A lone tryptophan lies on a strand near the C-terminus of the target, a RelE/ParE family toxin from a type II toxin-antitoxin system of Azospirillaceae. The binder was a nanobody, numbered here sequentially along its chain. All structures and effects came from computation, and none was measured in an experiment.

Target: MEVIFAPAAIADLIAIRNYIGHFNPAAARRMALRLRSATQSLADLPDRGRLRRDGARELVAVHPYVIVYDVTPPRVTILRVWHGAQNRP

Starting nanobody: QVQLVESGGGLVQPGGSLRLSCAASGFLSNLLYMGWYRQAPGKQRELVARFFSNGNTSYADSVKGRFTISGDNAKNTVYLQMNSLKPEDTAVYYCNARRESRRNPGEFYYYWGQGTQVTVSS

Co-folded model of the target and the binder:
Amino acid sequence: MEVIFAPAAIADLIAIRNYIGHFNPAAARRMALRLRSATQSLADLPDRGRLRRDGARELVAVHPYVIVYDVTPPRVTILRVWHGAQNRP
Amino acid sequence: QVQLVESGGGLVQPGGSLRLSCAASGFLSNLLYMGWYRQAPGKQRELVARFFSNGNTSYADSVKGRFTISGDNAKNTVYLQMNSLKPEDTAVYYCNARRESRRNPGEFYYYWGQGTQVTVSS
């Protein structure tokens, strides 16, 4: 499956990198690589994240961040990426 | 309160063209994408095309090069230009929209239209 990013998810990733990078640029780069690896894994393992009642899925493999995505074959669309302690339903 | 209203479906000969339109009848904030799905008799509903809030687009492989999605974000409207239509494109075409709540971030909403029939036959 192809993984694509909604604009909000791209903005989330930029914000995460900027926030961590303000304190520790090397940690920001490592986190970005971990998030990229986790999102790319969804191409082969789209059901890794738990199914939500609104039809989206959540993957928490990169603590403390939550990757929210839609699975619509042949696409996985990354909707949002945010800190697990923030903006949670 | 929000309804998606499709239009532009109909009967067309193979090789013909149709243009579908979908407009929200209410307020949509924080729109992530709008798009088109289709469902043929006896098949599952499948993604046709998406129009993201930044203008980016995505297509099913079966329609690439023949269908073009476009949108007007200010009007919460999306269009599907369907060229070189084939009998296998015969389906009910549904508009949908995905948005995130402004009031409760992390809550997503799906909206579906009622569908418009497209029939490609001689």

## Round 1: S53D

Ser53 in CDR2 became aspartate. The starting design had no reliable pose, so the serine had no known partners. The mutation was expected to hurt. The pose stayed uncertain, leaving no contacts to explain why.

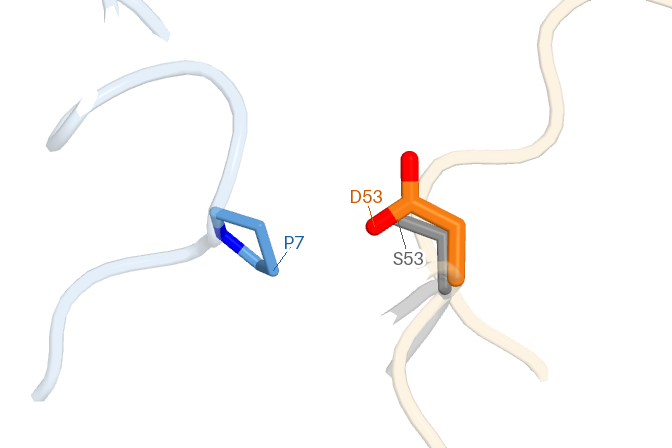
S53D near target Pro7, with the old side chain gray, the new one orange and the target's residues blue. In every panel, a dashed line is a polar contact in that particular model; only those that persist from model to model count as bonds in the text.

## Round 2: Y33D, R50S, F52R, G106Q

These mutations spanned all three CDRs, again at residues without dependable contacts. Predicted affinity was lower. This variant also failed to settle on the target, and the starting design remained the running best.

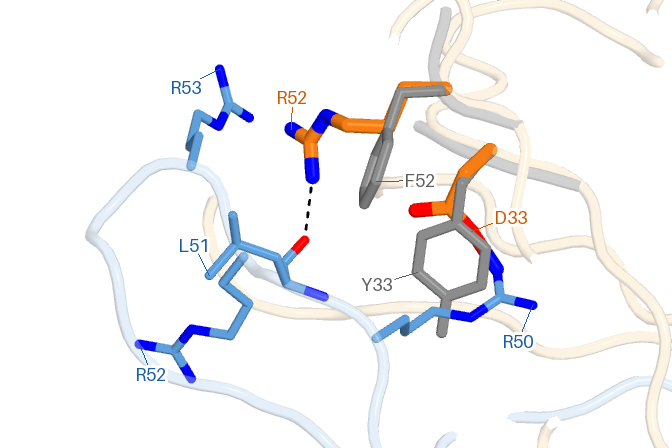
F52R and Y33D with target Arg50, Leu51, Arg52 and Arg53, the old binder laid onto the new pose.

## Round 3: S58D

Ser58 in CDR2, also without an established partner, became aspartate. This was expected to enhance affinity greatly and became the running best. A credible pose emerged, with Asp58 forming a salt bridge to target Arg75. The binder's Arg50 lay near that same arginine, so the acid may have both anchored CDR2 and eased the repulsion.

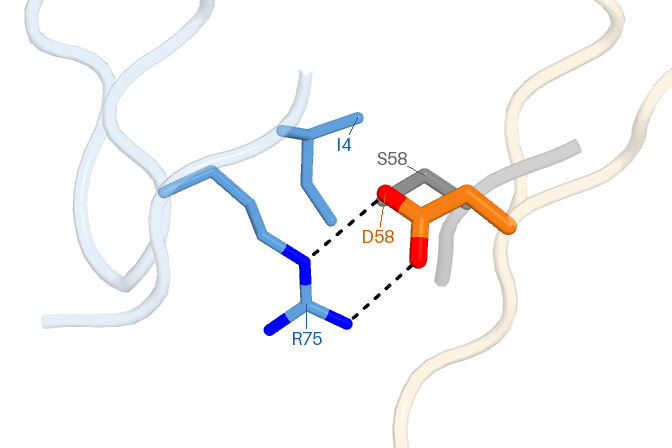
S58D with target Ile4 and Arg75.

## Round 4: R98Y

Arg98 in CDR3 formed a salt bridge with target Asp70 and a hydrogen bond to the backbone of target Asp54. Tyrosine in its place was expected to hurt badly. The pose became unreliable, probably because a neutral ring could not answer this acidic patch.

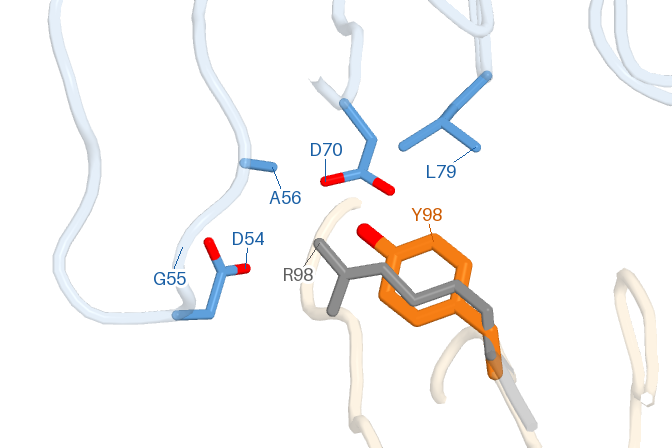
R98Y with target Asp54, Gly55, Ala56, Asp70 and Leu79.

## Round 5: S53Y

Ser53, which only grazed target Pro7, became tyrosine. Predicted affinity was about the same. The ring rested against the proline, but this apparently added little, and serine was kept.

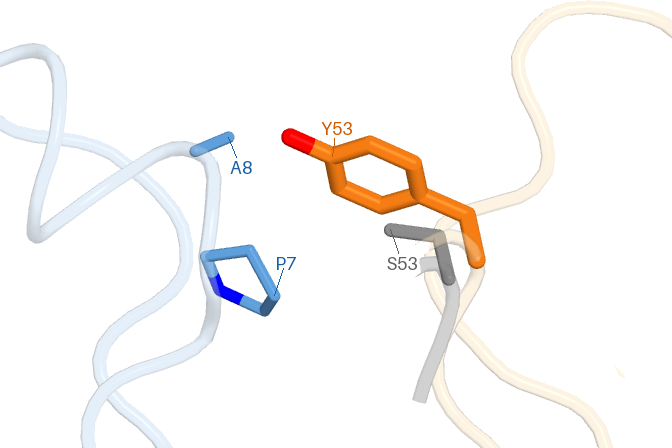
S53Y with target Pro7 and Ala8.

## Round 6: Y33F, D58E, Y59Q, G106S

Tyr33 brushed target Asp70 and Thr77, Asp58 paired with target Arg75, and Tyr59 made a backbone hydrogen bond to that arginine. Gly106 made one to target Arg52. Replacing all four gave much lower predicted affinity. Glu58 kept the salt bridge, Ser106 kept its bond and reached target Trp82, and Phe33 made only light contact. Gln59 lost its backbone bond, a possible cause that could not be isolated.

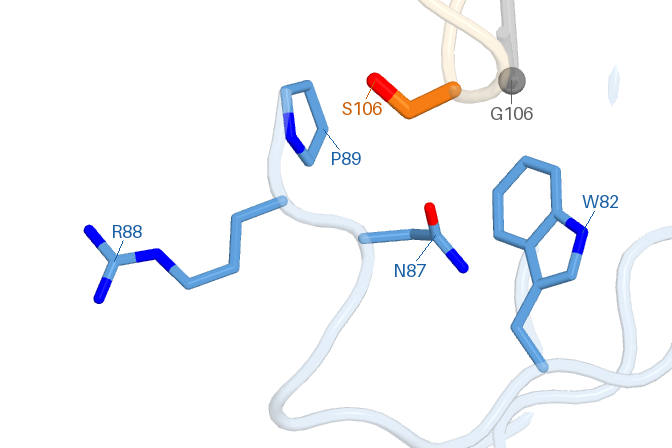
G106S with target Trp82, Asn87, Arg88 and Pro89.

## Round 7: R50D, F52I, N54R, G106M

The binder's Arg50 hydrogen-bonded to target Thr77, Phe52 lay against target Ile4, Ala6 and Pro7, and Asn54 also met Pro7. Gly106 had its backbone bond to target Arg52. The set was expected to reduce affinity sharply. No dependable pose remained. Removing the like charge beside target Arg75 did not rescue the combination, which may have disturbed too much of CDR2.

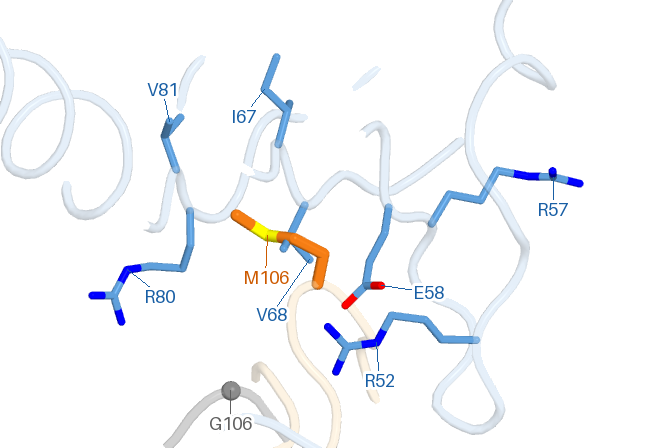
G106M, laid onto the earlier design's pose, with target Arg52, Arg57, Glu58, Ile67, Val68, Arg80 and Val81.

## Round 8: Y110D

Tyr110 in CDR3 made glancing contact with target Thr72. Aspartate was expected neither to help nor to hurt, and was not adopted. It found no steady partner, and the binder's Phe108 lost contact with target Trp82. Position 110 appeared to be peripheral.

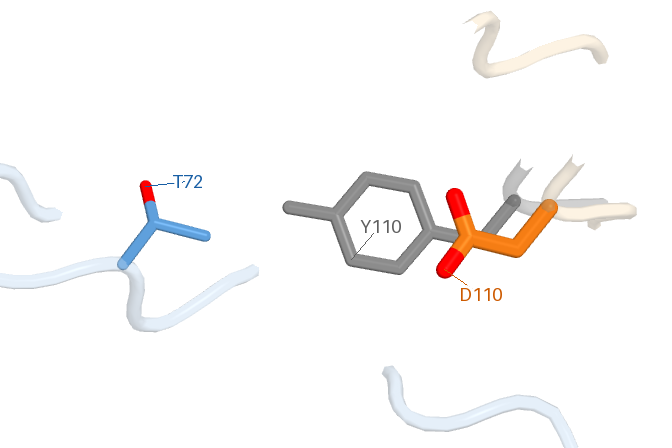
Y110D with target Thr72.

## Round 9: R98E

Glutamate replaced Arg98, the partner of target Asp54 and Asp70. Predicted affinity was far lower. The model no longer placed the binder with confidence, as might follow from putting a negative charge beside two aspartates.

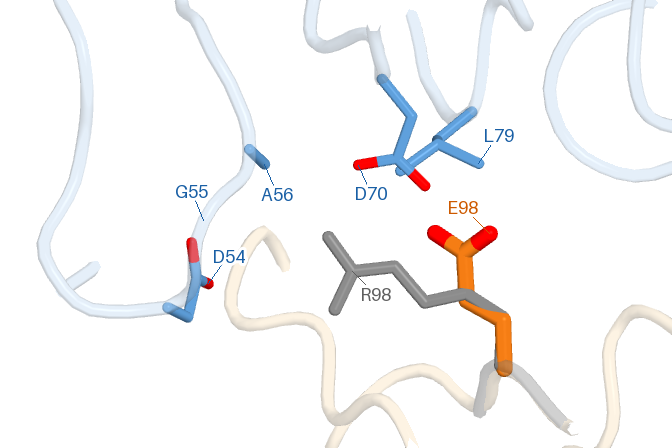
R98E, laid onto the earlier design's pose, with target Asp54, Gly55, Ala56, Asp70 and Leu79.

## Round 10: L32R, S53G, D58S, F108M

Leu32 lightly touched target Ala8 and Leu79, Ser53 grazed Pro7, and Asp58 paired with Arg75. Phe108 nestled among target Arg52, Asp54, Val68, Leu79, Arg80 and Trp82, with a backbone hydrogen bond to Asp54. Together the mutations were expected to hurt greatly. The pose was lost. Undoing S58D was a plausible cause, though the other three may have contributed.

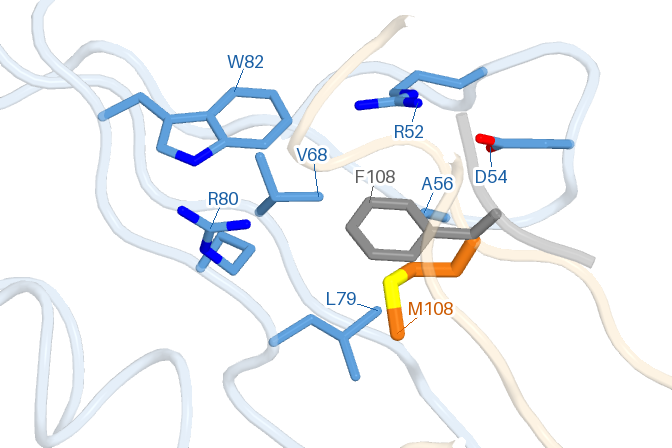
F108M, laid onto the earlier design's pose, with target Arg52, Asp54, Ala56, Val68, Leu79, Arg80 and Trp82.

## Round 11: E100F

Glu100 in CDR3, which formed a salt bridge with target Arg80, became phenylalanine. This was expected to reduce affinity. The ring hardly reached Arg80, although the binder's Leu32 gained packing against target Leu79. A bulky group that replaced the charge pair with so little contact was probably a poor fit.

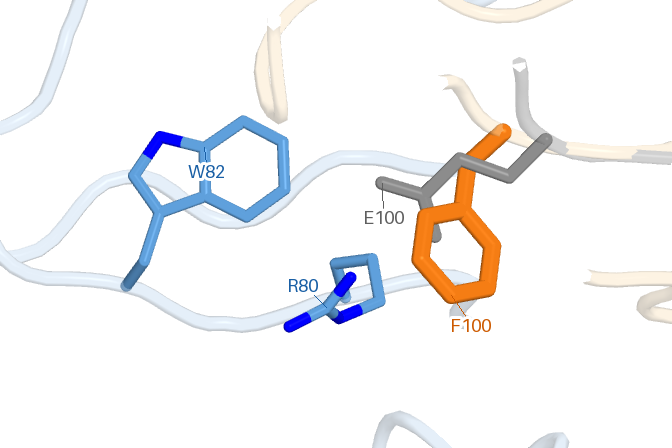
E100F with target Arg80 and Trp82.

## Round 12: F108R

Phe108, seated in the patch around target Val68, Leu79 and Trp82, became arginine. Predicted affinity was much lower. The pose shifted, Arg108 had no stable contact, and Gly106 lost its bond to target Arg52. New contacts from the binder's Ser101 and Tyr109 to target Asp54 did not compensate. A partly nonpolar patch flanked by arginines likely disfavored another positive charge.

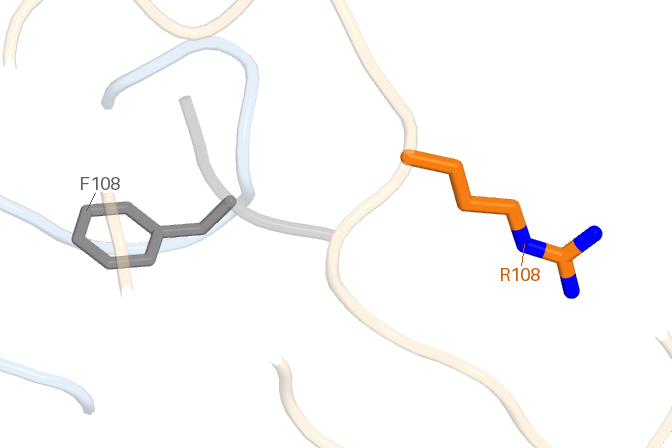
F108R, with the old binder laid onto the new pose and no target residue close enough to draw.

## Round 13: G106Y

Gly106 in CDR3, offering only its backbone bond to target Arg52, became tyrosine. The mutation was expected to help and joined S58D in the running best. Tyr106 kept that bond, packed against target Trp82, Gln86, Arg88 and Pro89, and hydrogen-bonded to Gln86. The binder's Leu32 and Tyr33 also settled against target Leu79, and Tyr33 against Thr77. The ring probably covered surface that glycine had left bare.

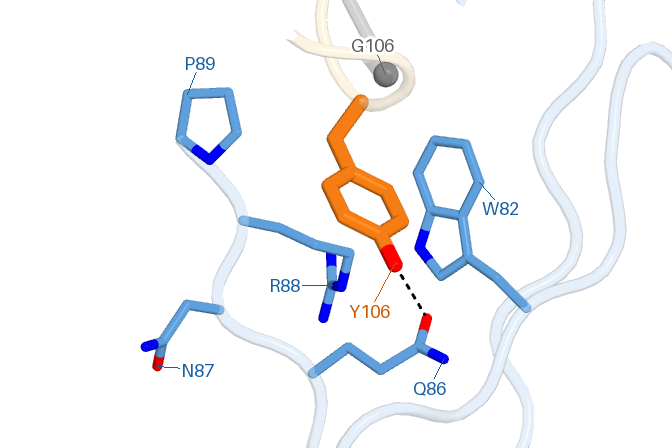
G106Y with target Trp82, Gln86, Asn87, Arg88 and Pro89.

## Round 14: R50K, F52V, E100T, F108Y

The binder's Arg50 bonded to target Thr77, and Phe52 covered Ile4, Ala6, Pro7 and Thr77. Glu100 paired with target Arg80, while Phe108 occupied the patch by Trp82. These mutations were expected to reduce affinity severely. The variant had no trustworthy pose. As in round 7, Arg50 and Phe52 had both been replaced, which suggested, without proving, that this pair mattered.

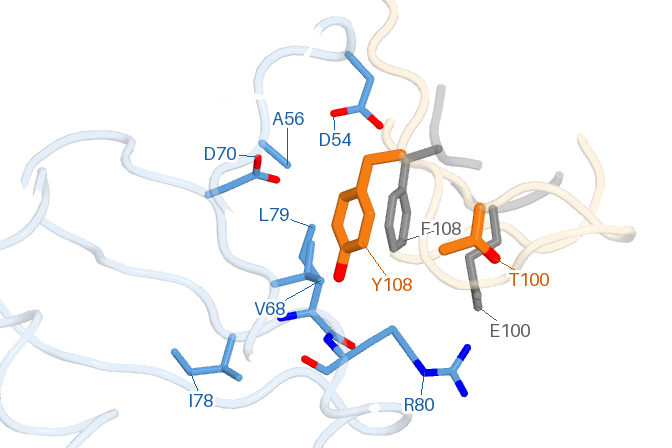
F108Y and E100T, laid onto the earlier design's pose, with target Asp54, Ala56, Val68, Asp70, Ile78, Leu79 and Arg80.

## Round 15: N54K, E100D, F108L, Y110N

The binder's Asn54 rested on target Pro7, Glu100 paired with Arg80, and Phe108 filled its patch. Tyr110 skimmed target Asp54, Asp70 and Thr72. Predicted affinity was higher, and all four mutations entered the running best. Lys54 still met Pro7, and Asp100 kept the salt bridge. Leu108 packed against just target Asp54 and Trp82, while Asn110 brushed Asp54. These contacts did not explain the gain, and no single mutation could be credited.

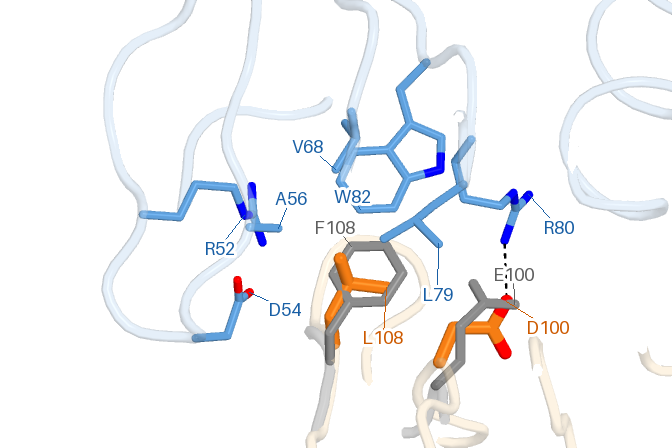
F108L and E100D with target Arg52, Asp54, Ala56, Val68, Leu79, Arg80 and Trp82.

## Round 16: R98Y

Arg98 now formed salt bridges with both target Asp54 and Asp70, bonded to the Asp54 backbone and lay against Leu79. Tyrosine was expected to hurt. The pose survived this time, with Tyr98 against target Asp70 and Leu79, and the binder's Tyr33 against Asp70. Packing apparently could not replace the charge pairs.

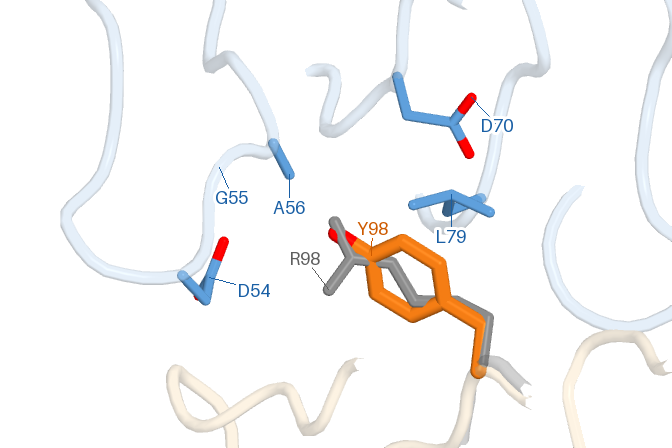
R98Y with target Asp54, Gly55, Ala56, Asp70 and Leu79.

## Round 17: D100P

Asp100, the partner of target Arg80, became proline. Predicted affinity was essentially unchanged, and aspartate stayed. Pro100 had no lasting contact. The binder's Leu108 gained a backbone hydrogen bond to target Asp54, while Arg98 lost its packing against Leu79. The salt bridge thus seemed dispensable here, perhaps offset by that new bond.

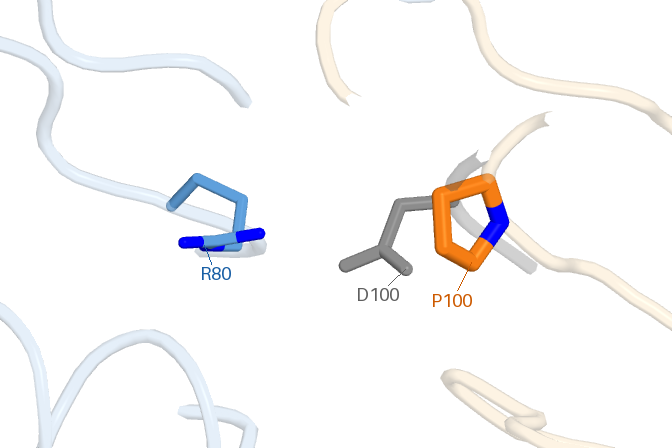
D100P with target Arg80.

## What the predictions favored

The best design overall came from round 15. It carried N54K, S58D, E100D, G106Y, F108L and Y110N, and had a confident modelled interface and far higher predicted affinity than the start.

Final nanobody: QVQLVESGGGLVQPGGSLRLSCAASGFLSNLLYMGWYRQAPGKQRELVARFFSKGNTDYADSVKGRFTISGDNAKNTVYLQMNSLKPEDTAVYYCNARRDSRRNPYELYNYWGQGTQVTVSS

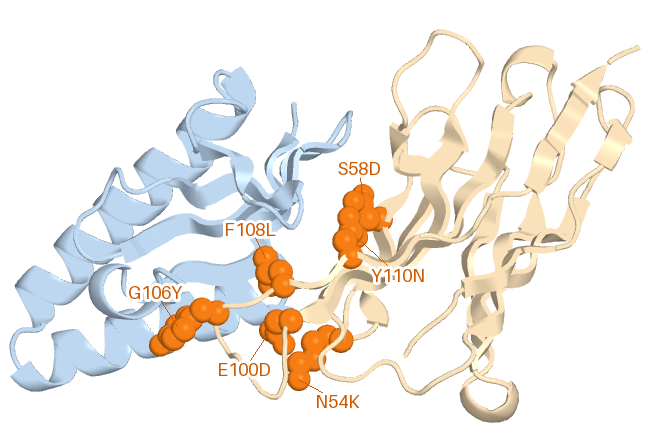
The final complex, with the target pale blue, the binder pale orange and the side chains that differ from the start as orange spheres.

The predictions favored two charged anchors on the binder: aspartate at 58 facing target Arg75, and arginine at 98 between target Asp54 and Asp70. Around target Trp82, they favored tyrosine at 106 and a nonpolar residue, leucine or phenylalanine, at 108.

Other binder residues supported the interface but were never mutated alone. Phe52 covered target Ile4, Ala6 and Pro7, Arg50 bonded to Thr77, and the Tyr59 backbone bonded to Arg75. Leu32 and Tyr33 lay against target Leu79, with Tyr33 also bonding to Asp70. In the framework, Tyr37 met target Thr72 and Leu47 made a backbone bond with Pro73.

Positions 53 and 110 appeared more forgiving, and position 100 accepted an acid or proline. The predictions argued against losing either anchor, placing arginine at 108 or phenylalanine at 100, and replacing Arg50 and Phe52 together.